The target was the pyocin activator protein PrtN from Gammaproteobacteria.

Target sequence: MFLLMAEFETSDIPLEKIAEKYLGISIELANKRANAGKLPIPSFRAADSNKAPRLVHVKDLADYLDQRTAAAREEFKQVNS

Starting antibody Fv, numbered sequentially along each chain: VH: QVQLVQSGAEVKKPGASVKVSCKASGYTFLLAYVHWVRQAPGQGLEWMGRIDPLFGETKYAPRLQDRVTMTRDTSTSTVYMELSSLRSEDTAVYYCARDETLGLQGMDVWGQGTTVTVSS VL: DVVMTQSPLSLPVTLGQPASISCKSSQSLDSGDGFILLNWFQQRPGQSPRRLIYKVSNRASGVPDRFSGSGSGTDFTLKISRVEAEDVGVYYCMQDEFSVDTFGQGTRLEIK

In silico complex, binder last:
């Protein structure tokens, strides 16, 4: 979590800054999935407007990445044993 | 292997509630949505809703949202669907189904189904 | 909610002959990034549904290549090039594009 806060310099991160890097999808698809309630990380608008940037709490991003890392480590152990 | 194992058949009276469980194994439980889909006798499939097990967030079909609740227990990799104020038209087979988040591949593994019978 | 409409609802077919099932959505399923989240499921008598096709045309693991899917916009099709006895069952389309998922009403495939 501290490393994510250092990278983004805020506790609420614009979805556009994480979509490709951490989710592996375009910002357009990320926004579409978020609008449908189908993004794997909770998101919210910065203001009461559909045009406001969509944000993600850094803790929720960290929790998601921890699960992705745990799943990847388990797959690595299975391939190399 | 990926598996969803549901609780056994239930017989209920109108006005009661039912809670069906769905235990997941063989995959990372917190990285996939679980959907609930029901099928009345001789009828098609009806989507009831889904839960994100990592965050506990839910979305329900509007027709059911006043009566359905989905929860999970992360320590047992189990999802629950509770339907209250049961009516005879709620008689159906209830399925859980996995949907890997960001897999964009939809309901790829289904439970065996749980028959719920609502009769007076 | 997006209404998914299948036709025909009953489809008797001679063994070895092709079959085609139509699915139409009340709204376009096209997204801006080229993904169309339209899926097909098979339910054999007495069994749970099984995913056949995802994202319009991608066969699920273990699905024979005689099954194929196509379409865009509001019009989608599932084809079986040569119907076999094991293909008997009900086929459903489903859209996953919006917050509420919806199924078609089902097409029952039977052998004549």
């Amino acid at each position: 979590m501290f490393l994510l806060m250092a990278e983004f310099e805020t506790s609420d991160i614009p979805l556009e800054k994480i979509a490709e890097k951490y989710l592996g999808i375009s910002i357009e698809l990320a926004n579409k999935r978020a609008n449908a309630g189908k993004l794997p990380i909770p998101s919210f608008r910065a203001a009461d407007s559909n045009k406001a940037p969509r944000l993600v709490h850094v803790k929720d991003l960290a929790d998601y990445l921890d699960q992705r890392t745990a799943a990847a480590r388990e797959e690595f152990k299975q391939v190399n044993s | 292997q990926v598996q969803l194992v549901q609780s056994g058949a239930e017989v209920k009276k109108p006005g009661a509630s039912v809670k069906v469980s769905c235990k997941a194994s063989g995959y990372t439980f917190l990285l996939a949505y679980v959907h609930w889909v029901r099928q009345a006798p001789g009828q098609g499939l009806e989507w009831m809703g889904r839960i994100d097990p990592l965050f506990g967030e839910t979305k329900y079909a509007p027709r059911l949202q006043d009566r359905v609740t989905m929860t999970r227990d992360t320590s047992t990799s189990t999802v629950y669907m509770e339907l209250s104020s049961l009516r005879s038209e709620d008689t159906a087979v209830y399925y859980c189904a996995r949907d890997e988040t960001l897999g964009l591949q939809g309901m790829d593994v289904w439970g065996q189904g749980t028959t719920v019978t609502v009769s007076s | 909610d997006v209404v998914m409409t299948q036709s025909p609802l009953s489809l008797p077919v001679t063994l070895g002959q092709p079959a085609s099932i139509s699915c139409k959505s009340s709204q376009s399923l096209d997204s801006g990034d080229g993904f169309i989240l339209l899926n097909w499921f098979q339910q054999r008598p007495g069994q749970s549904p099984r995913r056949l096709i995802y994202k319009v045309s991608n066969r699920a693991s273990g699905v024979p290549d005689r099954f194929s899917g196509s379409g865009s916009g509001t019009d989608f099709t599932l084809k079986i090039s040569r119907v076999e006895a094991e293909d008997v069952g009900v086929y459903y389309c489903m859209q996953d594009e919006f917050s509420v998922d919806t199924f078609g009403q089902g097409t029952r495939l039977e052998i004549k």

All structures and effects described here came from computation, and none was measured in an experiment.

## Variant 1: VH L31D/F55H

The double edit VH L31D/F55H scored below the starting design, which remained the parent sequence. In the parent, VH L31 in CDR-H1 lay against the target's helical residues Y64, Q67 and R68, while VH F55 in CDR-H2 covered target P42 and D60. Making both side chains more polar may have spoiled this packing, but the variant could not be placed reliably on the target.

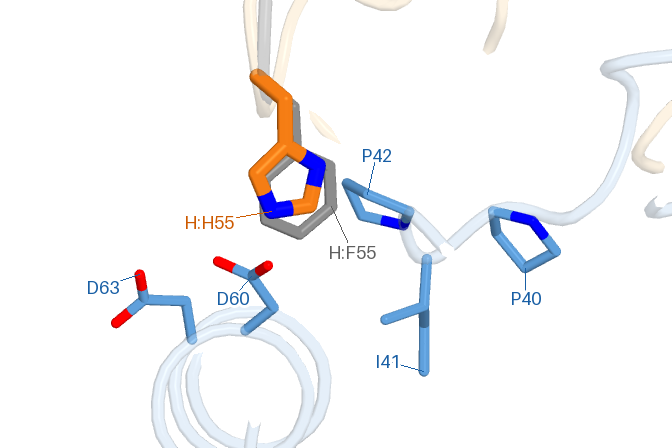
VH F55H, with the variant laid onto the parent's pose, showing the old side chain in gray, the new one in orange, and target P40, I41, P42, D60 and D63 in blue. Dashes in these pictures mark polar contacts in a single prediction; the text goes by what most predictions agree on, which may be fewer bonds.

## Variant 2: VH T28L and VL F98W

Predicted binding was greatly reduced by VH T28L with VL F98W. VH T28 in CDR-H1 had rested on target A71, and VL F98 in CDR-L3 had made a backbone hydrogen bond to target K38. Both replacements were bulkier, so crowding was a possible cause, though there was no dependable model of the complex to confirm it.

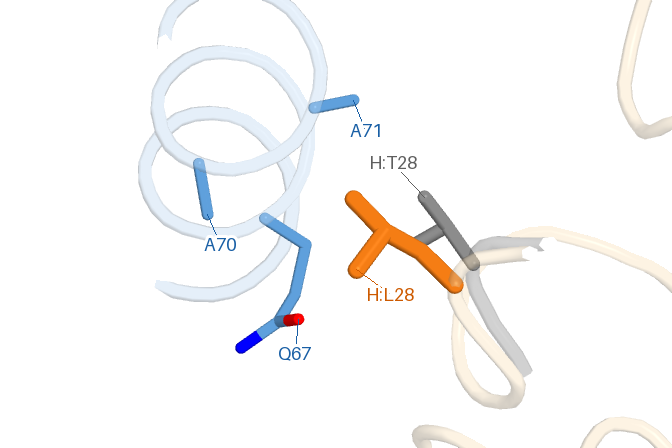
VH T28L beside target Q67, A70 and A71.

## Variant 3: VH Y33F

With VH Y33F alone, the Fv was predicted to bind far more tightly, and it became the parent sequence. The CDR-H1 tyrosine had packed against target K38 and hydrogen-bonded to the backbone of K38 and L39. Phenylalanine gave up those bonds, kept the K38 packing and added target P40, while VL S31 and E97 lost their packing against target K32. A buried hydroxyl must repay the cost of leaving water, and this target loop apparently suited a plain ring better.

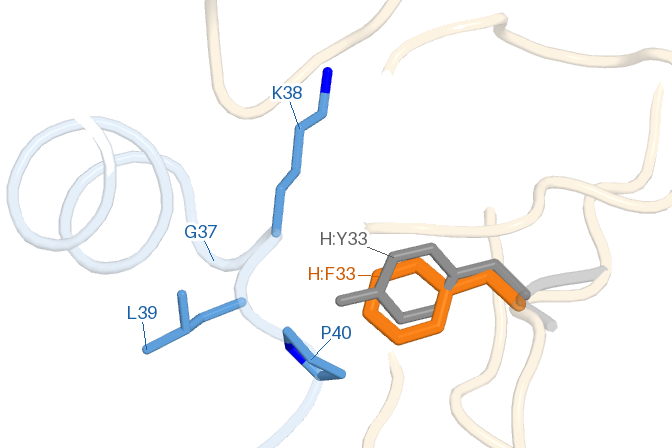
VH Y33F with target G37, K38, L39 and P40.

## Variant 4: VH R50E/L102F

VH R50E/L102F scored far below the parent sequence. In CDR-H2, glutamate exchanged the arginine's hydrogen bond to the target G37 backbone for packing and a salt bridge with target K38. In CDR-H3, phenylalanine kept the leucine's contact with target P40 and gained a backbone hydrogen bond to target R33, but left target L23. VL D96 and F98 also lost their backbone bonds to K38, suggesting that the new salt bridge came at the expense of an existing network.

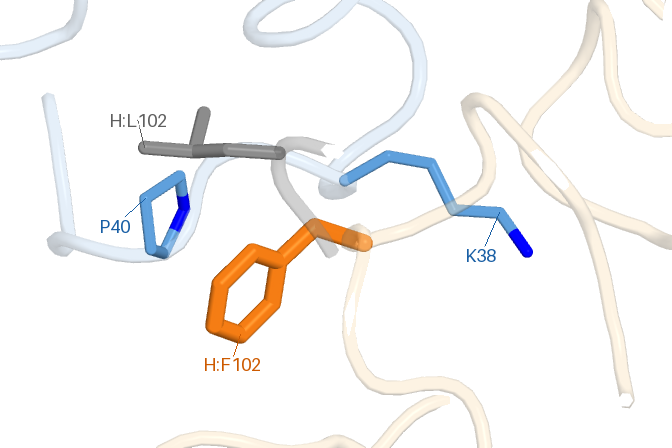
VH L102F near target K38 and P40, with the parent laid onto the variant's pose.

## Variant 5: VH L30K and VL L37Y

Combining VH L30K with VL L37Y was expected to hurt considerably. VH L30 in CDR-H1 had leaned on target Q67, and VL L37 in CDR-L1 had only grazed target R33. The edits brought a charge to one nonpolar site and a hydroxyl-bearing ring to the other. With no trustworthy pose, the loss could not be traced to either.

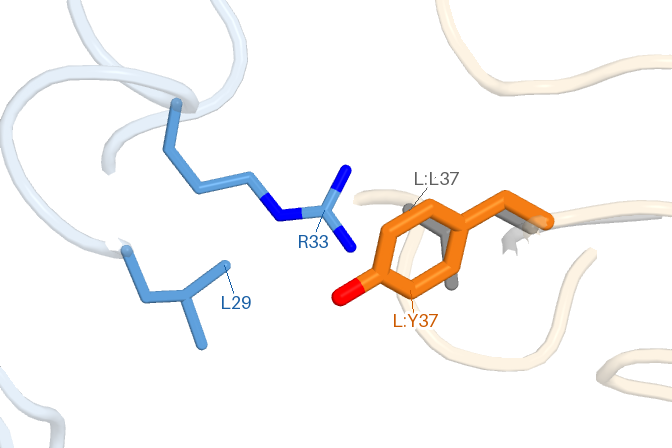
VL L37Y next to target L29 and R33.

## Variant 6: VH T28A and VL L37F

Predicted binding improved with VH T28A and VL L37F, and both joined VH Y33F in the parent sequence. Alanine kept only a marginal contact with target A71, whereas phenylalanine spread across L29, K32 and R33 of a target helix that leucine had scarcely reached. VL F35 gained a backbone hydrogen bond to target K32, VL E97 packed against that lysine, and VH T101 met target P40. Fuller coverage of the helix was the likelier explanation, although neither edit was tried alone.

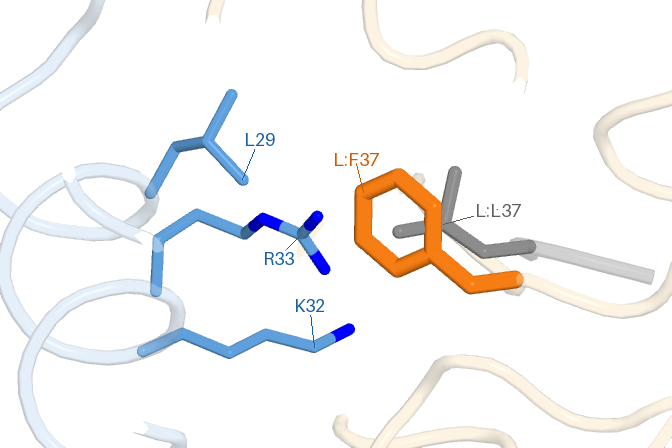
VL L37F with target L29, K32 and R33.

## Variant 7: VH R50K/L102I

The variant carrying VH R50K/L102I was predicted to bind more weakly than the parent sequence. Lysine preserved the hydrogen bond to the target G37 backbone and added packing against target K38. Isoleucine stayed on target P40 but no longer reached L23. Phenylalanine had lost the same contact, hinting that leucine's shape let VH position 102 span both target residues.

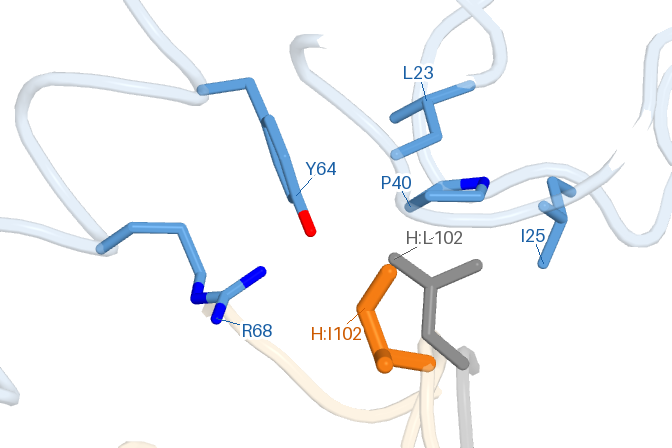
VH L102I among target L23, I25, P40, Y64 and R68.

## Variant 8: VH D52F

VH D52F left predicted binding essentially unchanged and was not kept. The new CDR-H2 ring packed against target P40, which aspartate had only brushed. VH R50 gained a hydrogen bond to the target A36 backbone but also pressed against the like-charged target K38, while VH T101 and VL E97 lost their packing on target P40 and K32, respectively. The gains and losses may have cancelled.

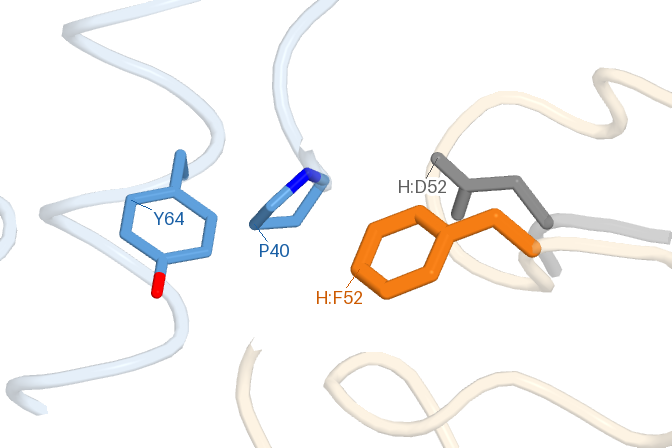
VH D52F beside target P40 and Y64.

## Variant 9: VH L104G and VL E97M

Together, VH L104G and VL E97M reduced predicted binding. VH position 104 in CDR-H3 made only faint contacts before and after the edit. VL E97 in CDR-L3, however, had formed a salt bridge with target K32, and methionine merely skimmed target R33, A36 and K38. VL S31 also lost its hydrogen bond to K32, and VL D33 its packing there, so a loosened hold on that lysine was a plausible cause.

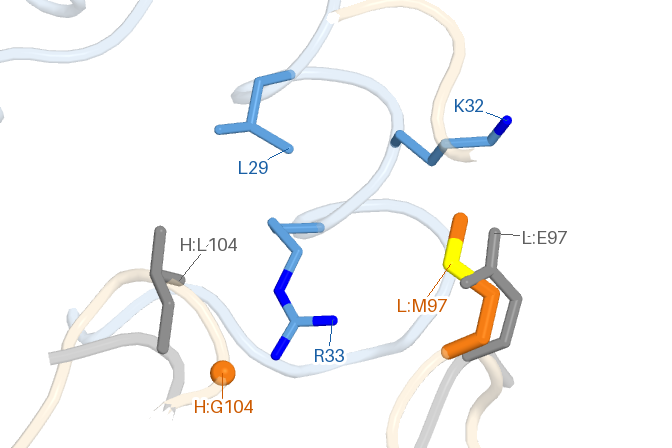
VL E97M and VH L104G with target L29, K32 and R33.

## Variant 10: VH F33Y/L102V

With VH F33Y/L102V, the Fv was predicted to bind much worse than the parent sequence. Tyrosine restored its hydrogen bonds to the backbone of target K38 and L39. The shorter valine left target L23 and P40 for glancing contacts with Y64 and R68, and VL D96 lost a salt bridge to target R33. Variant 3 implicated the tyrosine, but the lost leucine packing may have contributed too.

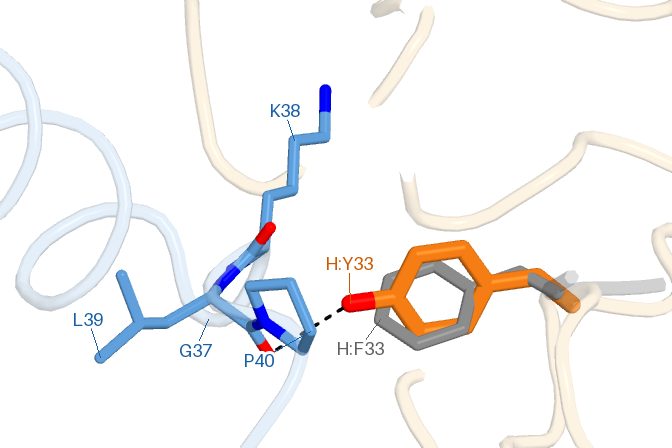
VH F33Y alongside target G37, K38, L39 and P40.

## Variant 11: VH L31S/F33T

The CDR-H1 pair VH L31S/F33T was expected to hurt. Serine only brushed target Q67, R68 and A71, and threonine made no persistent contact where phenylalanine had covered target K38. Nearby, VH L30 came off target Q67 and VH L54 off target Y64. These small polar side chains probably left too much space unfilled, even though VH A28 now packed against target A71.

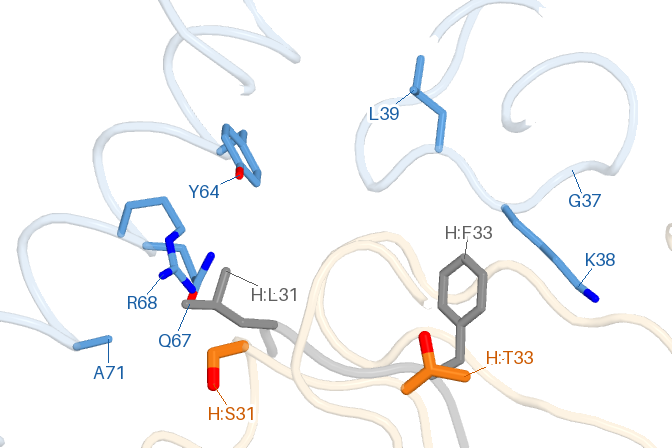
VH L31S/F33T with target G37, K38, L39, Y64, Q67, R68 and A71.

## Variant 12: VH A28S and VL F98I

VH A28S with VL F98I scored far below the parent sequence. The alanine had hardly touched target A71, and the phenylalanine had bonded to target K38 through its backbone, which isoleucine could in principle also do. No reliable pose emerged, and the old contacts did not explain so large a drop.

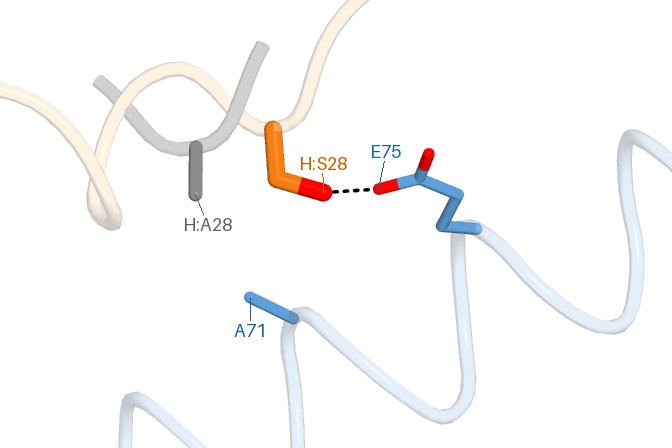
VH A28S near target A71 and E75.

## Variant 13: VL F35I/S99A

Predicted binding was about the same with VL F35I/S99A, and the parent sequence was retained. In CDR-L1, isoleucine reproduced both the phenylalanine's packing on target L29 and its backbone hydrogen bond to target K32. In CDR-L3, alanine sat against target A36 as serine had. Neither the ring nor the hydroxyl seemed essential to these contacts.

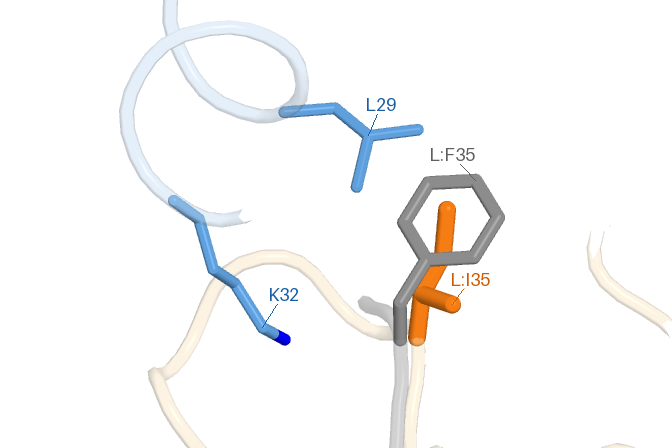
VL F35I beside target L29 and K32.

## Variant 14: VH F55P and VL D33N

An Fv bearing VH F55P and VL D33N was predicted to bind far more weakly. In the parent sequence, VH F55 covered target I41, P42 and D60, and VL D33 in CDR-L1 formed a salt bridge with target K32. Proline removed a broad aromatic surface and constrained the backbone, while asparagine removed the charge. Either could have mattered, but the variant's placement was too uncertain to tell.

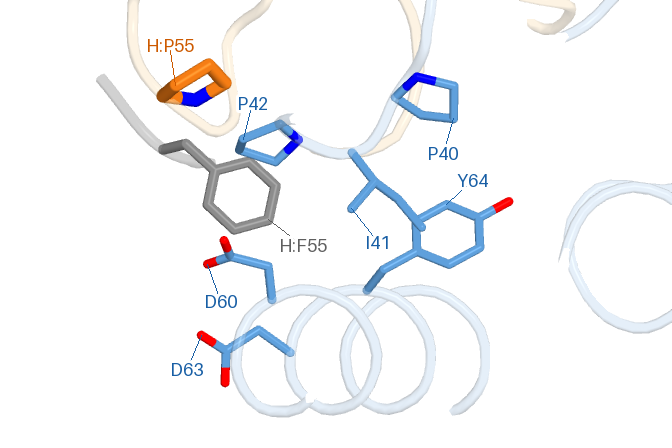
VH F55P with target P40, I41, P42, D60, D63 and Y64.

## Variant 15: VH L31I and VL D33S

Pairing VH L31I with VL D33S reduced predicted binding. Isoleucine kept target Q67 and R68 but touched A71 in place of Y64. Serine lay against target L29, abandoning the aspartate's salt bridge to target K32, and the hydrogen bonds from VL S31 and F35 to that lysine also disappeared. As in variant 9, weaker polar contacts around K32 offered an explanation, as did the loss of Y64 here.

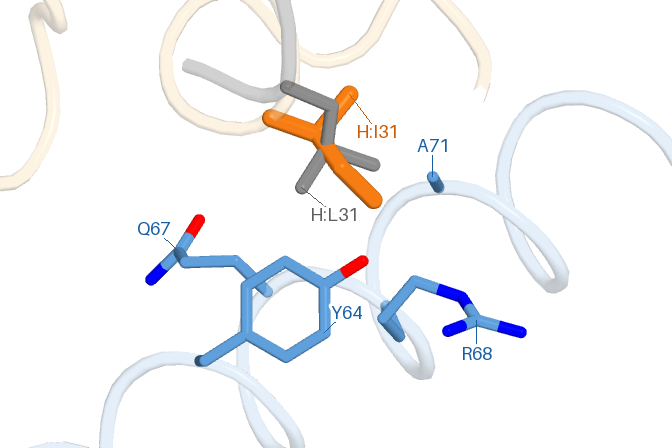
VH L31I against target Y64, Q67, R68 and A71.

## Variant 16: VH L31F and VL F35Y

VH L31F and VL F35Y together scored far below the parent sequence. Phenylalanine still contacted target Y64, Q67 and R68, and tyrosine preserved the packing on target L29 and the backbone bond to target K32. Only the contact between VH T101 and target P40 was lost. Variant 8 had lost it too without penalty, so the contacts left this result unexplained.

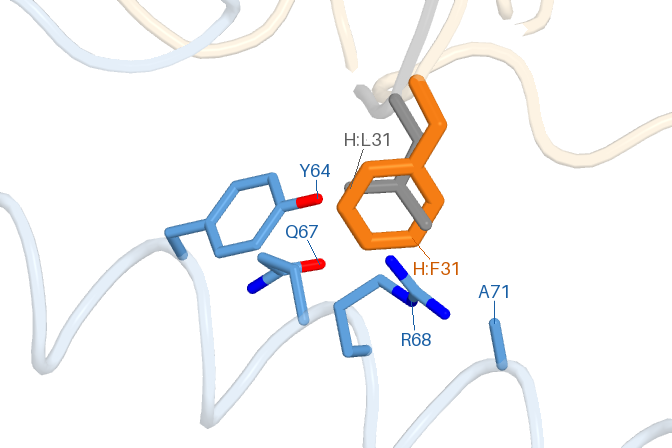
VH L31F against target Y64, Q67, R68 and A71.

## Variant 17: VH D52N/T101P

VH D52N/T101P was expected to help, and both edits were kept. Asparagine hydrogen-bonded to the backbone of target P40, a residue that aspartate had scarcely touched, and proline in CDR-H3 maintained the threonine's packing on it. VH F33 also regained P40, while VH R50 bonded to the target A36 backbone despite approaching the positive target K38. An amide can donate a hydrogen bond where a carboxylate cannot, and proline may have stiffened its loop, but the two contributions were not separated.

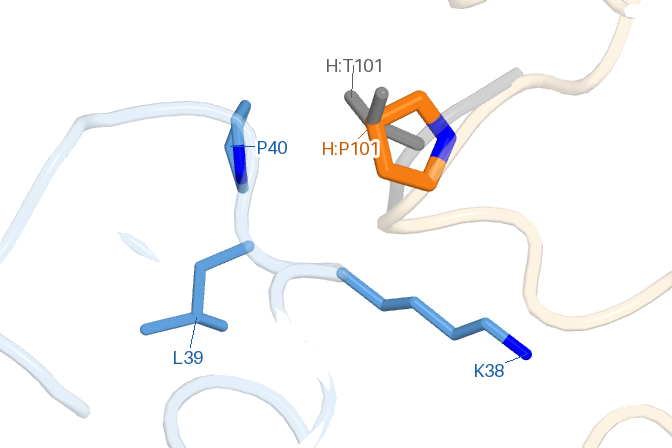
VH T101P with target K38, L39 and P40.

## What the predictions favored

Variant 17 ranked highest and scored far above the starting design. It carried VH T28A/Y33F/D52N/T101P and VL L37F.

Its sequence was: VH: QVQLVQSGAEVKKPGASVKVSCKASGYAFLLAFVHWVRQAPGQGLEWMGRINPLFGETKYAPRLQDRVTMTRDTSTSTVYMELSSLRSEDTAVYYCARDEPLGLQGMDVWGQGTTVTVSS VL: DVVMTQSPLSLPVTLGQPASISCKSSQSLDSGDGFIFLNWFQQRPGQSPRRLIYKVSNRASGVPDRFSGSGSGTDFTLKISRVEAEDVGVYYCMQDEFSVDTFGQGTRLEIK

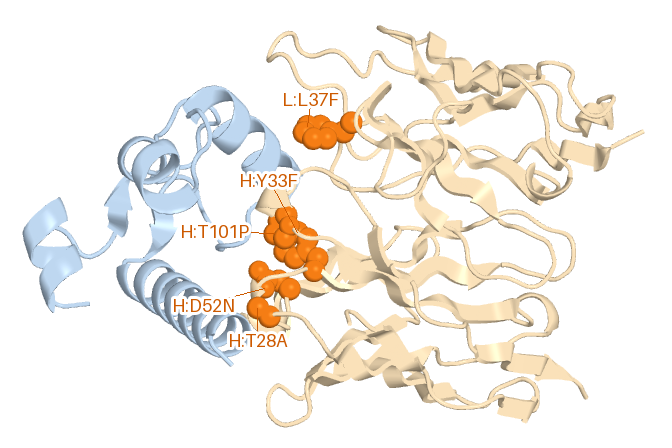
The whole final complex, with the target in pale blue, the binder in pale orange, and side chains that differ from the start as orange spheres.

At the target loop from G37 to P42, the predictions favored nonpolar packing alongside selected hydrogen bonds to the backbone. Phenylalanine over tyrosine at VH 33 was the only gain isolated by a single edit. VH F55, P101 and L102 supplied further packing, with the leucine also reaching target L23, while VH R50 and N52 supplied the hydrogen bonds. On the target helix bearing Y64, Q67 and R68, the best design used leucines at VH 30, 31 and 54.

Around target K32, R33 and K38, the predictions favored keeping the acidic VL D33, D96, E97 and D101, with phenylalanine at VL 37 covering the helix. A smaller nonpolar residue at VL 35 and alanine at VL 99 were tolerated together.

The predictions argued against stripping negative charge from around target K32 or adding a phenolic hydroxyl at VH 33. Every variant that replaced VH L31, R50, F55 or L102, or VL F98, or placed tyrosine at VL 35 or 37, also scored below its parent. Those edits always came in pairs, so the case for avoiding any one of them remained an inference.